# Redesigning a minibinder for an Aurantimonas DUF2019 protein

The target was a DUF2019 domain-containing protein from Aurantimonas.

Target sequence: MTLVSEKNLGGMAVDELLAAYVALCLRQFDANEVEDSRRYNATFPIVMAIETELESRAGDQRRALMGLFDHPNIQVRPQAARACRSVAPVAAAALLEEIRASQRFPQAADAGMWLRGARRDAAKRKH

Starting minibinder sequence: MLDEKFEEYSEALFKRLKEKGASEEILKEAEEFLEENKDKIINGSPETVVRNIFNSMVIEFPELA

Predicted structure:
Amino acid sequence: MTLVSEKNLGGMAVDELLAAYVALCLRQFDANEVEDSRRYNATFPIVMAIETELESRAGDQRRALMGLFDHPNIQVRPQAARACRSVAPVAAAALLEEIRASQRFPQAADAGMWLRGARRDAAKRKH
Amino acid sequence: MLDEKFEEYSEALFKRLKEKGASEEILKEAEEFLEENKDKIINGSPETVVRNIFNSMVIEFPELA
């Protein structure tokens, strides 16, 4: 698997960006299993860069990450849900609540943080 | 024992947030998050837990970066 760098994202197709996103989340999952915080944290800049690249494309292609909401891996689903909070707020919040209820560390805690963010987003839209 | 770890996580997190100039709003959010999700965080090592929470907060509040 060739590692994705922040410099090459603009030339990648949406499906290639999604595959890279999944690969990074799986690396996060493996890093958590062995408590390797350095490996885990090294993924964040690239994950965020992929989200920014998708957002910059016509029509805000972050919506494509919704295809990952039923991925079997528990690290992939909440990351995708977090990224989709603005483009699919109801579905993202529902998935984050499900992951929070799972009691898996650290994904349940991550989901708790991101679910609170989704609630703040919804409250700001209220009159 | 678990309560002692929670206090350790909490103290370390708030120290780091204050060092980054977190507003009273951000500090209140952290307090509420910890209280709401206490059972989800105390199963990890203190270093991993605090780093993970702080990174999640940077995503929510980019001014902490």

All structures and binding outcomes described here were predicted by computer, not measured.

## 1. K40W + G44F + N52V

K40W + G44F + N52V was predicted to strengthen binding over the starting design, and this variant became the parent. On binder helix 2, K40 had sat near the target's R100, positive against positive. W40 instead lay against target F105 and A109. The binder's new loop residue F44 also reached F105, while V52 on helix 3 settled onto target P106, which the asparagine had only grazed. Covering this nonpolar patch probably outweighed the polar contacts lost elsewhere, though no single change could be credited.

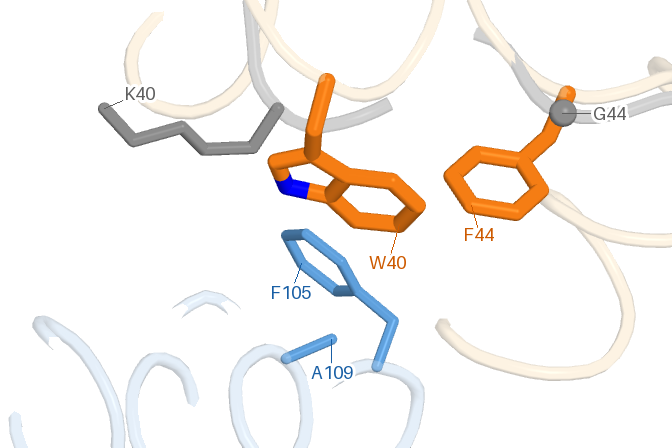
K40W and G44F beside target F105 and A109, with old side chains in gray, new ones in orange and target residues in blue. Each close-up shows one of several predicted models, with close polar atoms joined by dashes; the description keeps to bonds found in a majority of the models.

## 2. E32S + I53L + E60L

With E32S + I53L + E60L, predicted binding weakened sharply. The parent's E60 had formed salt bridges with target R85 and R120, whereas L60 merely rested against G117 and R120. Binder S32 replaced a salt bridge to target R116 with a hydrogen bond. L53 made closer contact with target M113, but that apparently could not make up for removing negative charges from an arginine-rich surface.

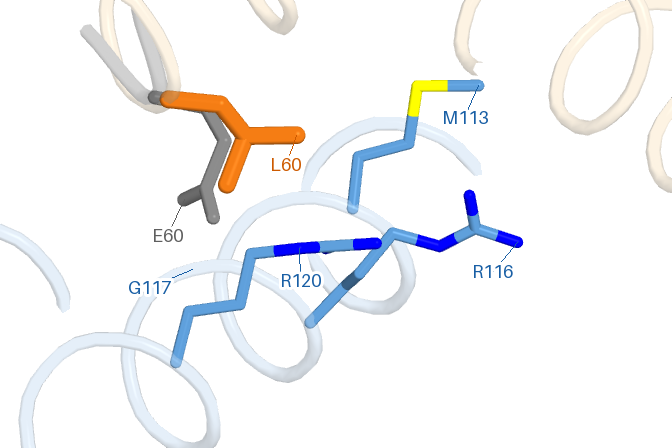
E60L with target M113, R116, G117 and R120.

## 3. E36L + I59L + E60S

The variant E36L + I59L + E60S was predicted to weaken binding greatly. It could not be placed reliably on the target, so only the parent's contacts offered clues. Binder E36 had paired with target R116, and E60 with R85 and R120, and neither replacement carried a charge. L59 may also have fitted differently where isoleucine had touched target F44, R82 and W114.

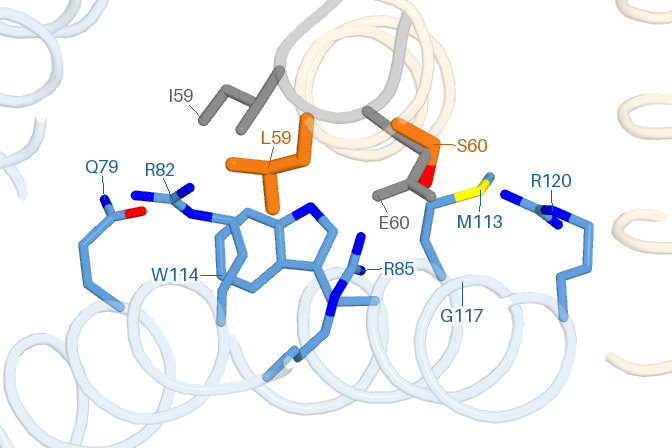
I59L and E60S with target residues including R82, R85, W114 and R120.

## 4. E29Q + V52A + E60F

Combining E29Q + V52A + E60F weakened modelled binding considerably, leaving no trustworthy bound structure. In the parent, E29 on helix 2 had formed salt bridges with target R116 and R120, so this variant removed the acids on either side of R120, E29 and E60. Alanine at binder position 52 also offered less surface to cover target P106. Any of these losses could have contributed.

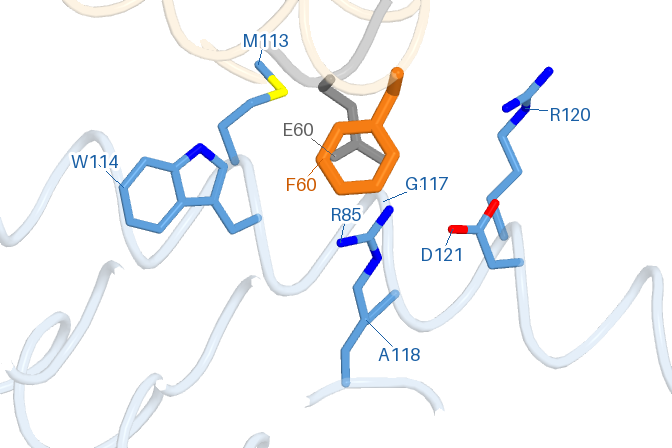
E60F among target residues including R85, W114 and R120.

## 5. E36L + R51M + I53V + M57K

Binding was predicted to weaken steeply with E36L + R51M + I53V + M57K, and the binder's position became uncertain. Its M57 had rested on target M113, a nonpolar contact probably ill suited to a charged lysine. The variant also gave up the E36 salt bridge to target R116 and replaced R51, which had lain against target E35 and S37. Binder I53 had made little contact to begin with.

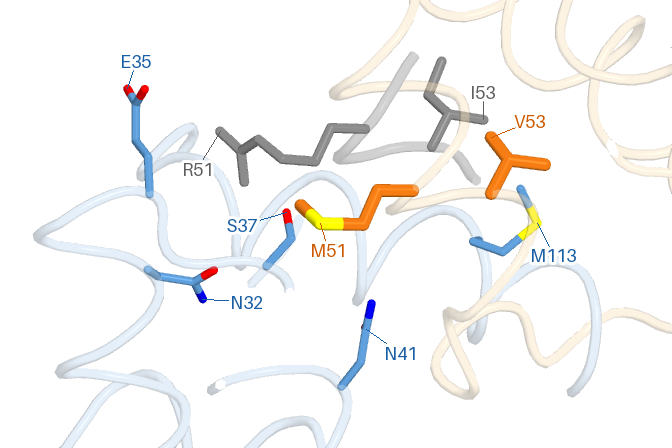
R51M and I53V with target N32, E35, S37, N41 and M113.

## 6. R51K + S56K + E60M

R51K + S56K + E60M produced a large predicted weakening of binding, with no dependable model of the complex. The parent's small S56 had nestled against target D110 and M113 and made a backbone hydrogen bond with W114, so a long lysine may not have fitted. E60M removed the charge facing target R85 and R120. R51K kept its charge, but its effect could not be separated from the others.

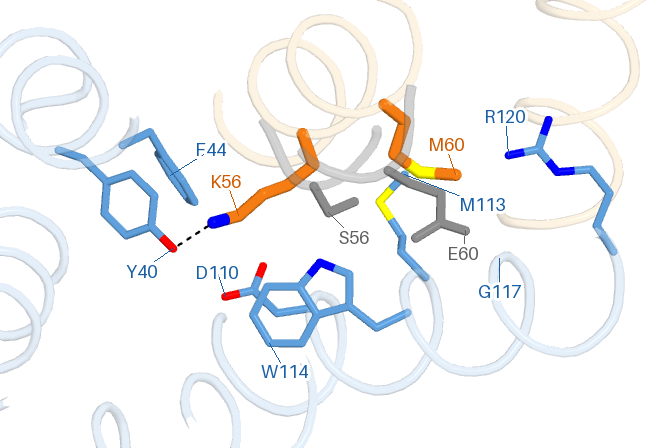
S56K and E60M with target residues including D110, M113, W114 and R120.

## 7. E36W + V52A + M57T

For E36W + V52A + M57T, the prediction was much weaker binding. No convincing bound arrangement emerged, even with binder E60 intact. V52A and M57T shortened side chains that had covered target P106 and M113, which suggested that nonpolar packing mattered too. A bulky tryptophan in place of the acid paired with target R116 was another possible cause.

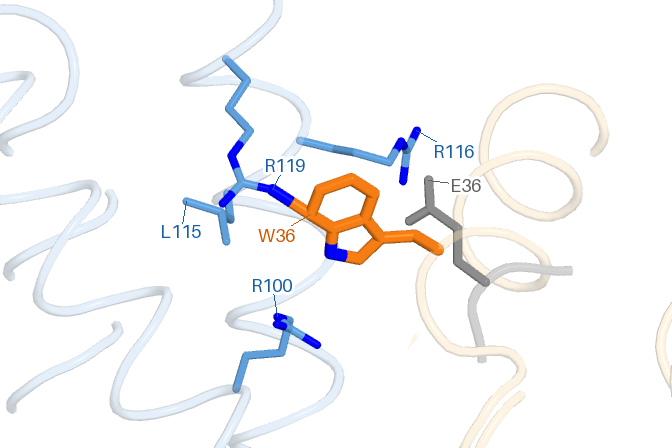
E36W beside target R100, L115, R116 and R119.

## 8. E29R + D39P + E60K

Introducing E29R + D39P + E60K was predicted to weaken binding severely, and the complex could not be modelled with confidence. The charge reversals at binder positions 29 and 60 probably turned attraction to target R85, R116 and R120 into repulsion. Binder D39 had only brushed target Q103, but proline lacks the backbone hydrogen that a helix relies on and may have distorted helix 2.

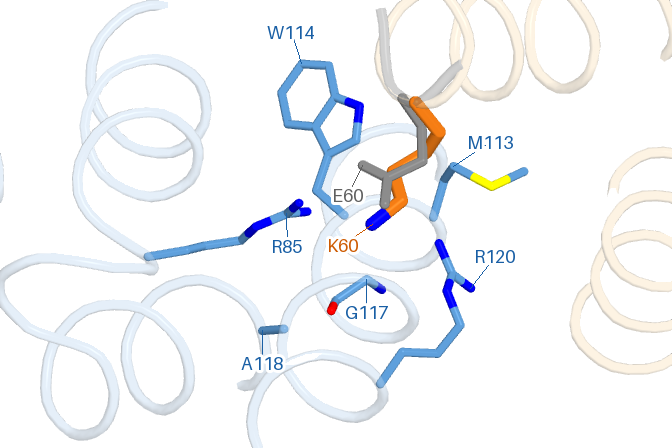
E60K with target residues including R85, W114 and R120.

## 9. E32Q + E36A + N55H + E60Q

Predicted binding weakened markedly with E32Q + E36A + N55H + E60Q, whose placement on the target was unresolved. The variant neutralized binder E32 and E36, partners of target R116, along with E60. Glutamine has nearly the shape of glutamate but cannot form a salt bridge, so lost charge was a plausible explanation. Binder N55 had been only loosely in touch with the target, leaving the histidine's role unclear.

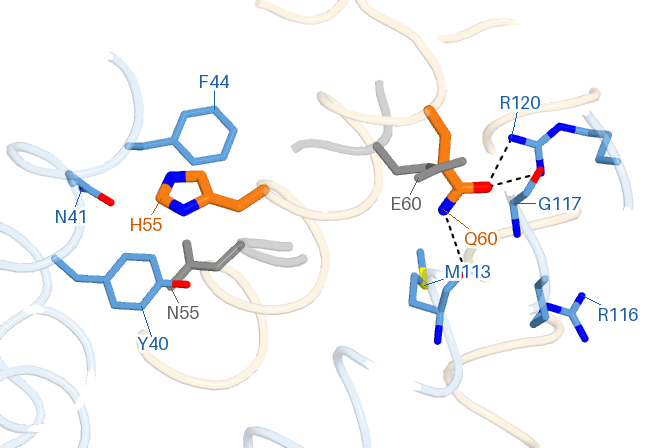
E60Q and N55H with target residues including Y40, N41, F44 and R120.

## 10. F33R + E36S + E60D

The variant F33R + E36S + E60D was predicted to strengthen binding and became the new parent. The local contacts did not explain why. Binder R33 still touched target M113 but put a positive charge beside R116, and S36 gave up the salt bridge to that arginine. D60 kept the salt bridge with target R85 and made a backbone hydrogen bond with R120, yet sat near the negative D121.

The binder also shifted, bringing its loop residues F44 and S45 against target E35. That may have helped, although similar S45 hydrogen bonds had not rescued variant 2.

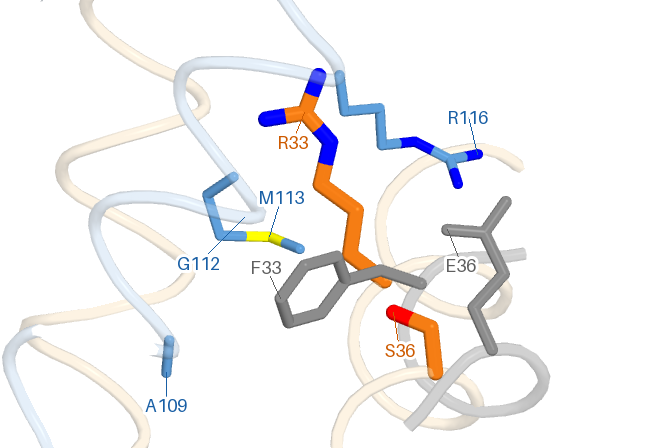
F33R and E36S with target A109, G112, M113 and R116.

## 11. R33H + N37D + E47A

Against this parent, R33H + N37D + E47A weakened computed binding substantially. The changed binder residues revealed little: H33 still touched target M113, D37 stayed peripheral, and A47 kept a backbone hydrogen bond with target S37. Elsewhere, binder R51 lost its hydrogen bond to target Y40 and its salt bridge to D110, and V52 came away from target A109. These indirect losses may have outweighed a new salt bridge from binder D60 to target R120.

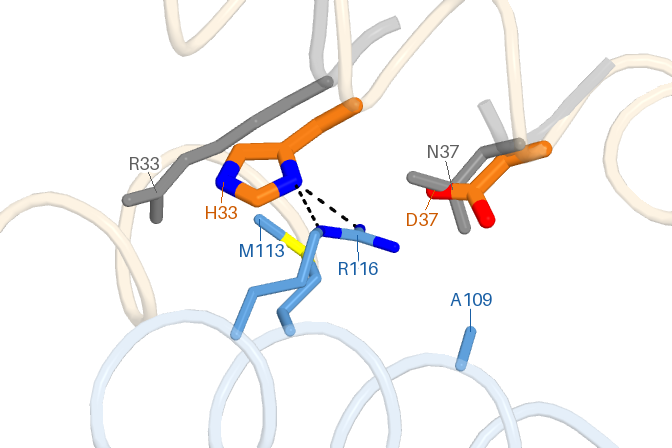
R33H and N37D with target A109, M113 and R116.

## 12. E25D + S56I + I59A + D60N

E25D + S56I + I59A + D60N was predicted to weaken binding by a wide margin, and no reliable complex was found. On binder helix 3, S56I added branched bulk beside target M113, I59A trimmed the side chain touching target F44, and D60N removed the charge paired with target R85. Each seemed a likelier cause than E25D, a conservative change at the fringe of the interface.

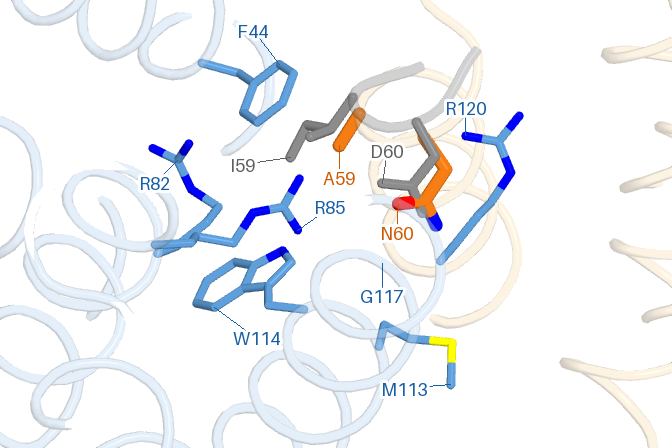
I59A and D60N with target residues including F44, R85, W114 and R120.

## 13. E32R + F44Y + R51H + V52L

Modelled binding became far weaker with E32R + F44Y + R51H + V52L, and the binding geometry was left in doubt. E32R put a positive charge where an acid had paired with target R116. Histidine was probably too short to replace binder R51, which had hydrogen-bonded to target N32 and Y40 and paired with D110. The binder's larger Y44 and L52 may also have disturbed packing around target F105 and A109.

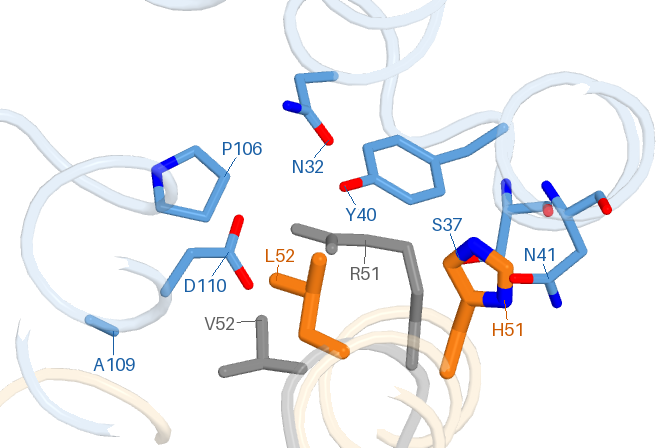
V52L and R51H with target residues including N32, Y40, A109 and D110.

## 14. R33F + V58R + I59Y + D60E

With R33F + V58R + I59Y + D60E, predicted binding strengthened, and this variant took over as parent. Binder I59 had rested only on target F44. Y59 added M48, Q79, R82 and W114 as packing partners and hydrogen-bonded to target Q28, Y40 and Q79, a mixed pocket that appeared to suit a ring tipped with a hydroxyl. Binder R58 reached target N41 and F44, where valine had made no lasting contact.

The other changes restored starting residues: F33 covered target A109, G112, M113 and R116, and E60 again bridged target R85 and R120. The binder also shifted, so the gain could not be assigned to tyrosine alone.

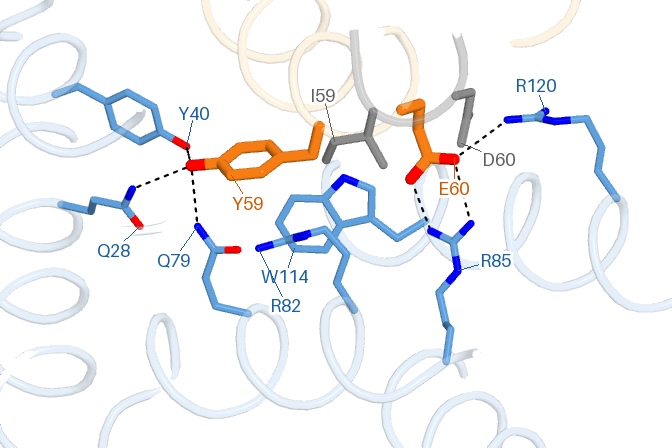
I59Y and D60E with target Q28, Y40, Q79, R82, R85, W114 and R120.

## 15. S36R + R58N + E60D

The changes S36R + R58N + E60D were predicted to weaken binding heavily, with no credible bound structure. Binder R36 may have been repelled by target R116, and the shorter N58 may have fallen short of target N41 and F44. Aspartate at binder position 60 had been part of a predicted gain in variant 10, so any harm from it presumably depended on its surroundings.

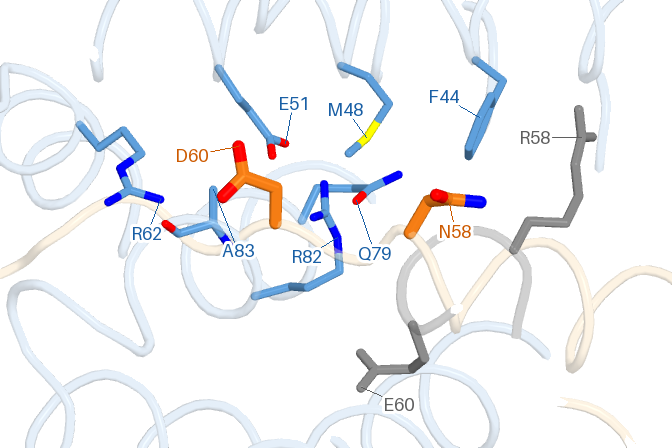
E60D and R58N with target residues including F44, M48, Q79 and R82.

## 16. N55Y + S56L + Y59V

N55Y + S56L + Y59V weakened predicted binding dramatically, and the binder could not be positioned with any certainty. Valine had neither the reach nor the hydroxyl that Y59 had used in its pocket. Meanwhile, the bulkier binder residues may have caused crowding, Y55 beside target Y40 and L56 against target D110, M113 and W114. The parent was kept.

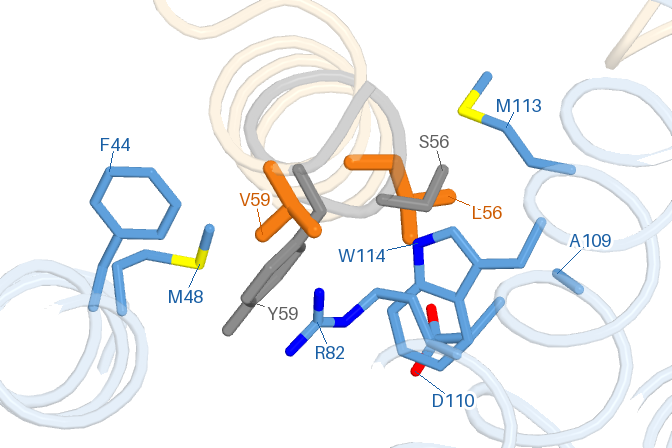
Y59V and S56L with target residues including F44, M48, D110, M113 and W114.

## What this target wants from a binder

The best design was variant 14, with a confidently modelled interface and far stronger predicted binding than the start. Its net changes were E36S + K40W + G44F + N52V + V58R + I59Y.

Final sequence: MLDEKFEEYSEALFKRLKEKGASEEILKEAEEFLESNKDWIINFSPETVVRVIFNSMRYEFPELA

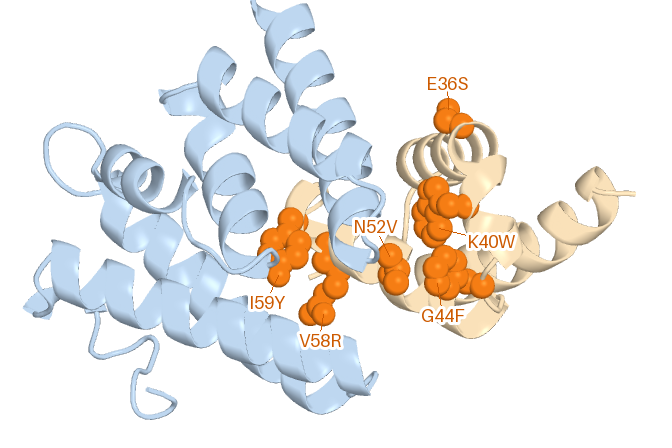
The final complex, with the target in pale blue, the binder in pale orange and side chains that differ from the start as orange spheres.

Because changes always came in groups, the preferences at single positions are inferences. The predictions favored nonpolar cover for the target's surface from F105 to M113: aromatic binder residues W40 and F44 over F105, a compact V52 on P106, and F33 and M57 on M113, although arginine was tolerated at position 33. They also favored a tyrosine at binder position 59, in the pocket lined by target Y40, F44, Q79 and W114, with the long polar side chains of binder R51 and R58 reaching target N32 and N41.

Opposite target R85, R116 and R120, the predictions favored acids at binder positions 29, 32 and 60, while the acid at 36 was dispensable. They disfavored variants that neutralized or reversed the charge at 29, 32 or 60, enlarged the binder's small S56, replaced its R51 or M57, or shrank the side chains at 52 and 59.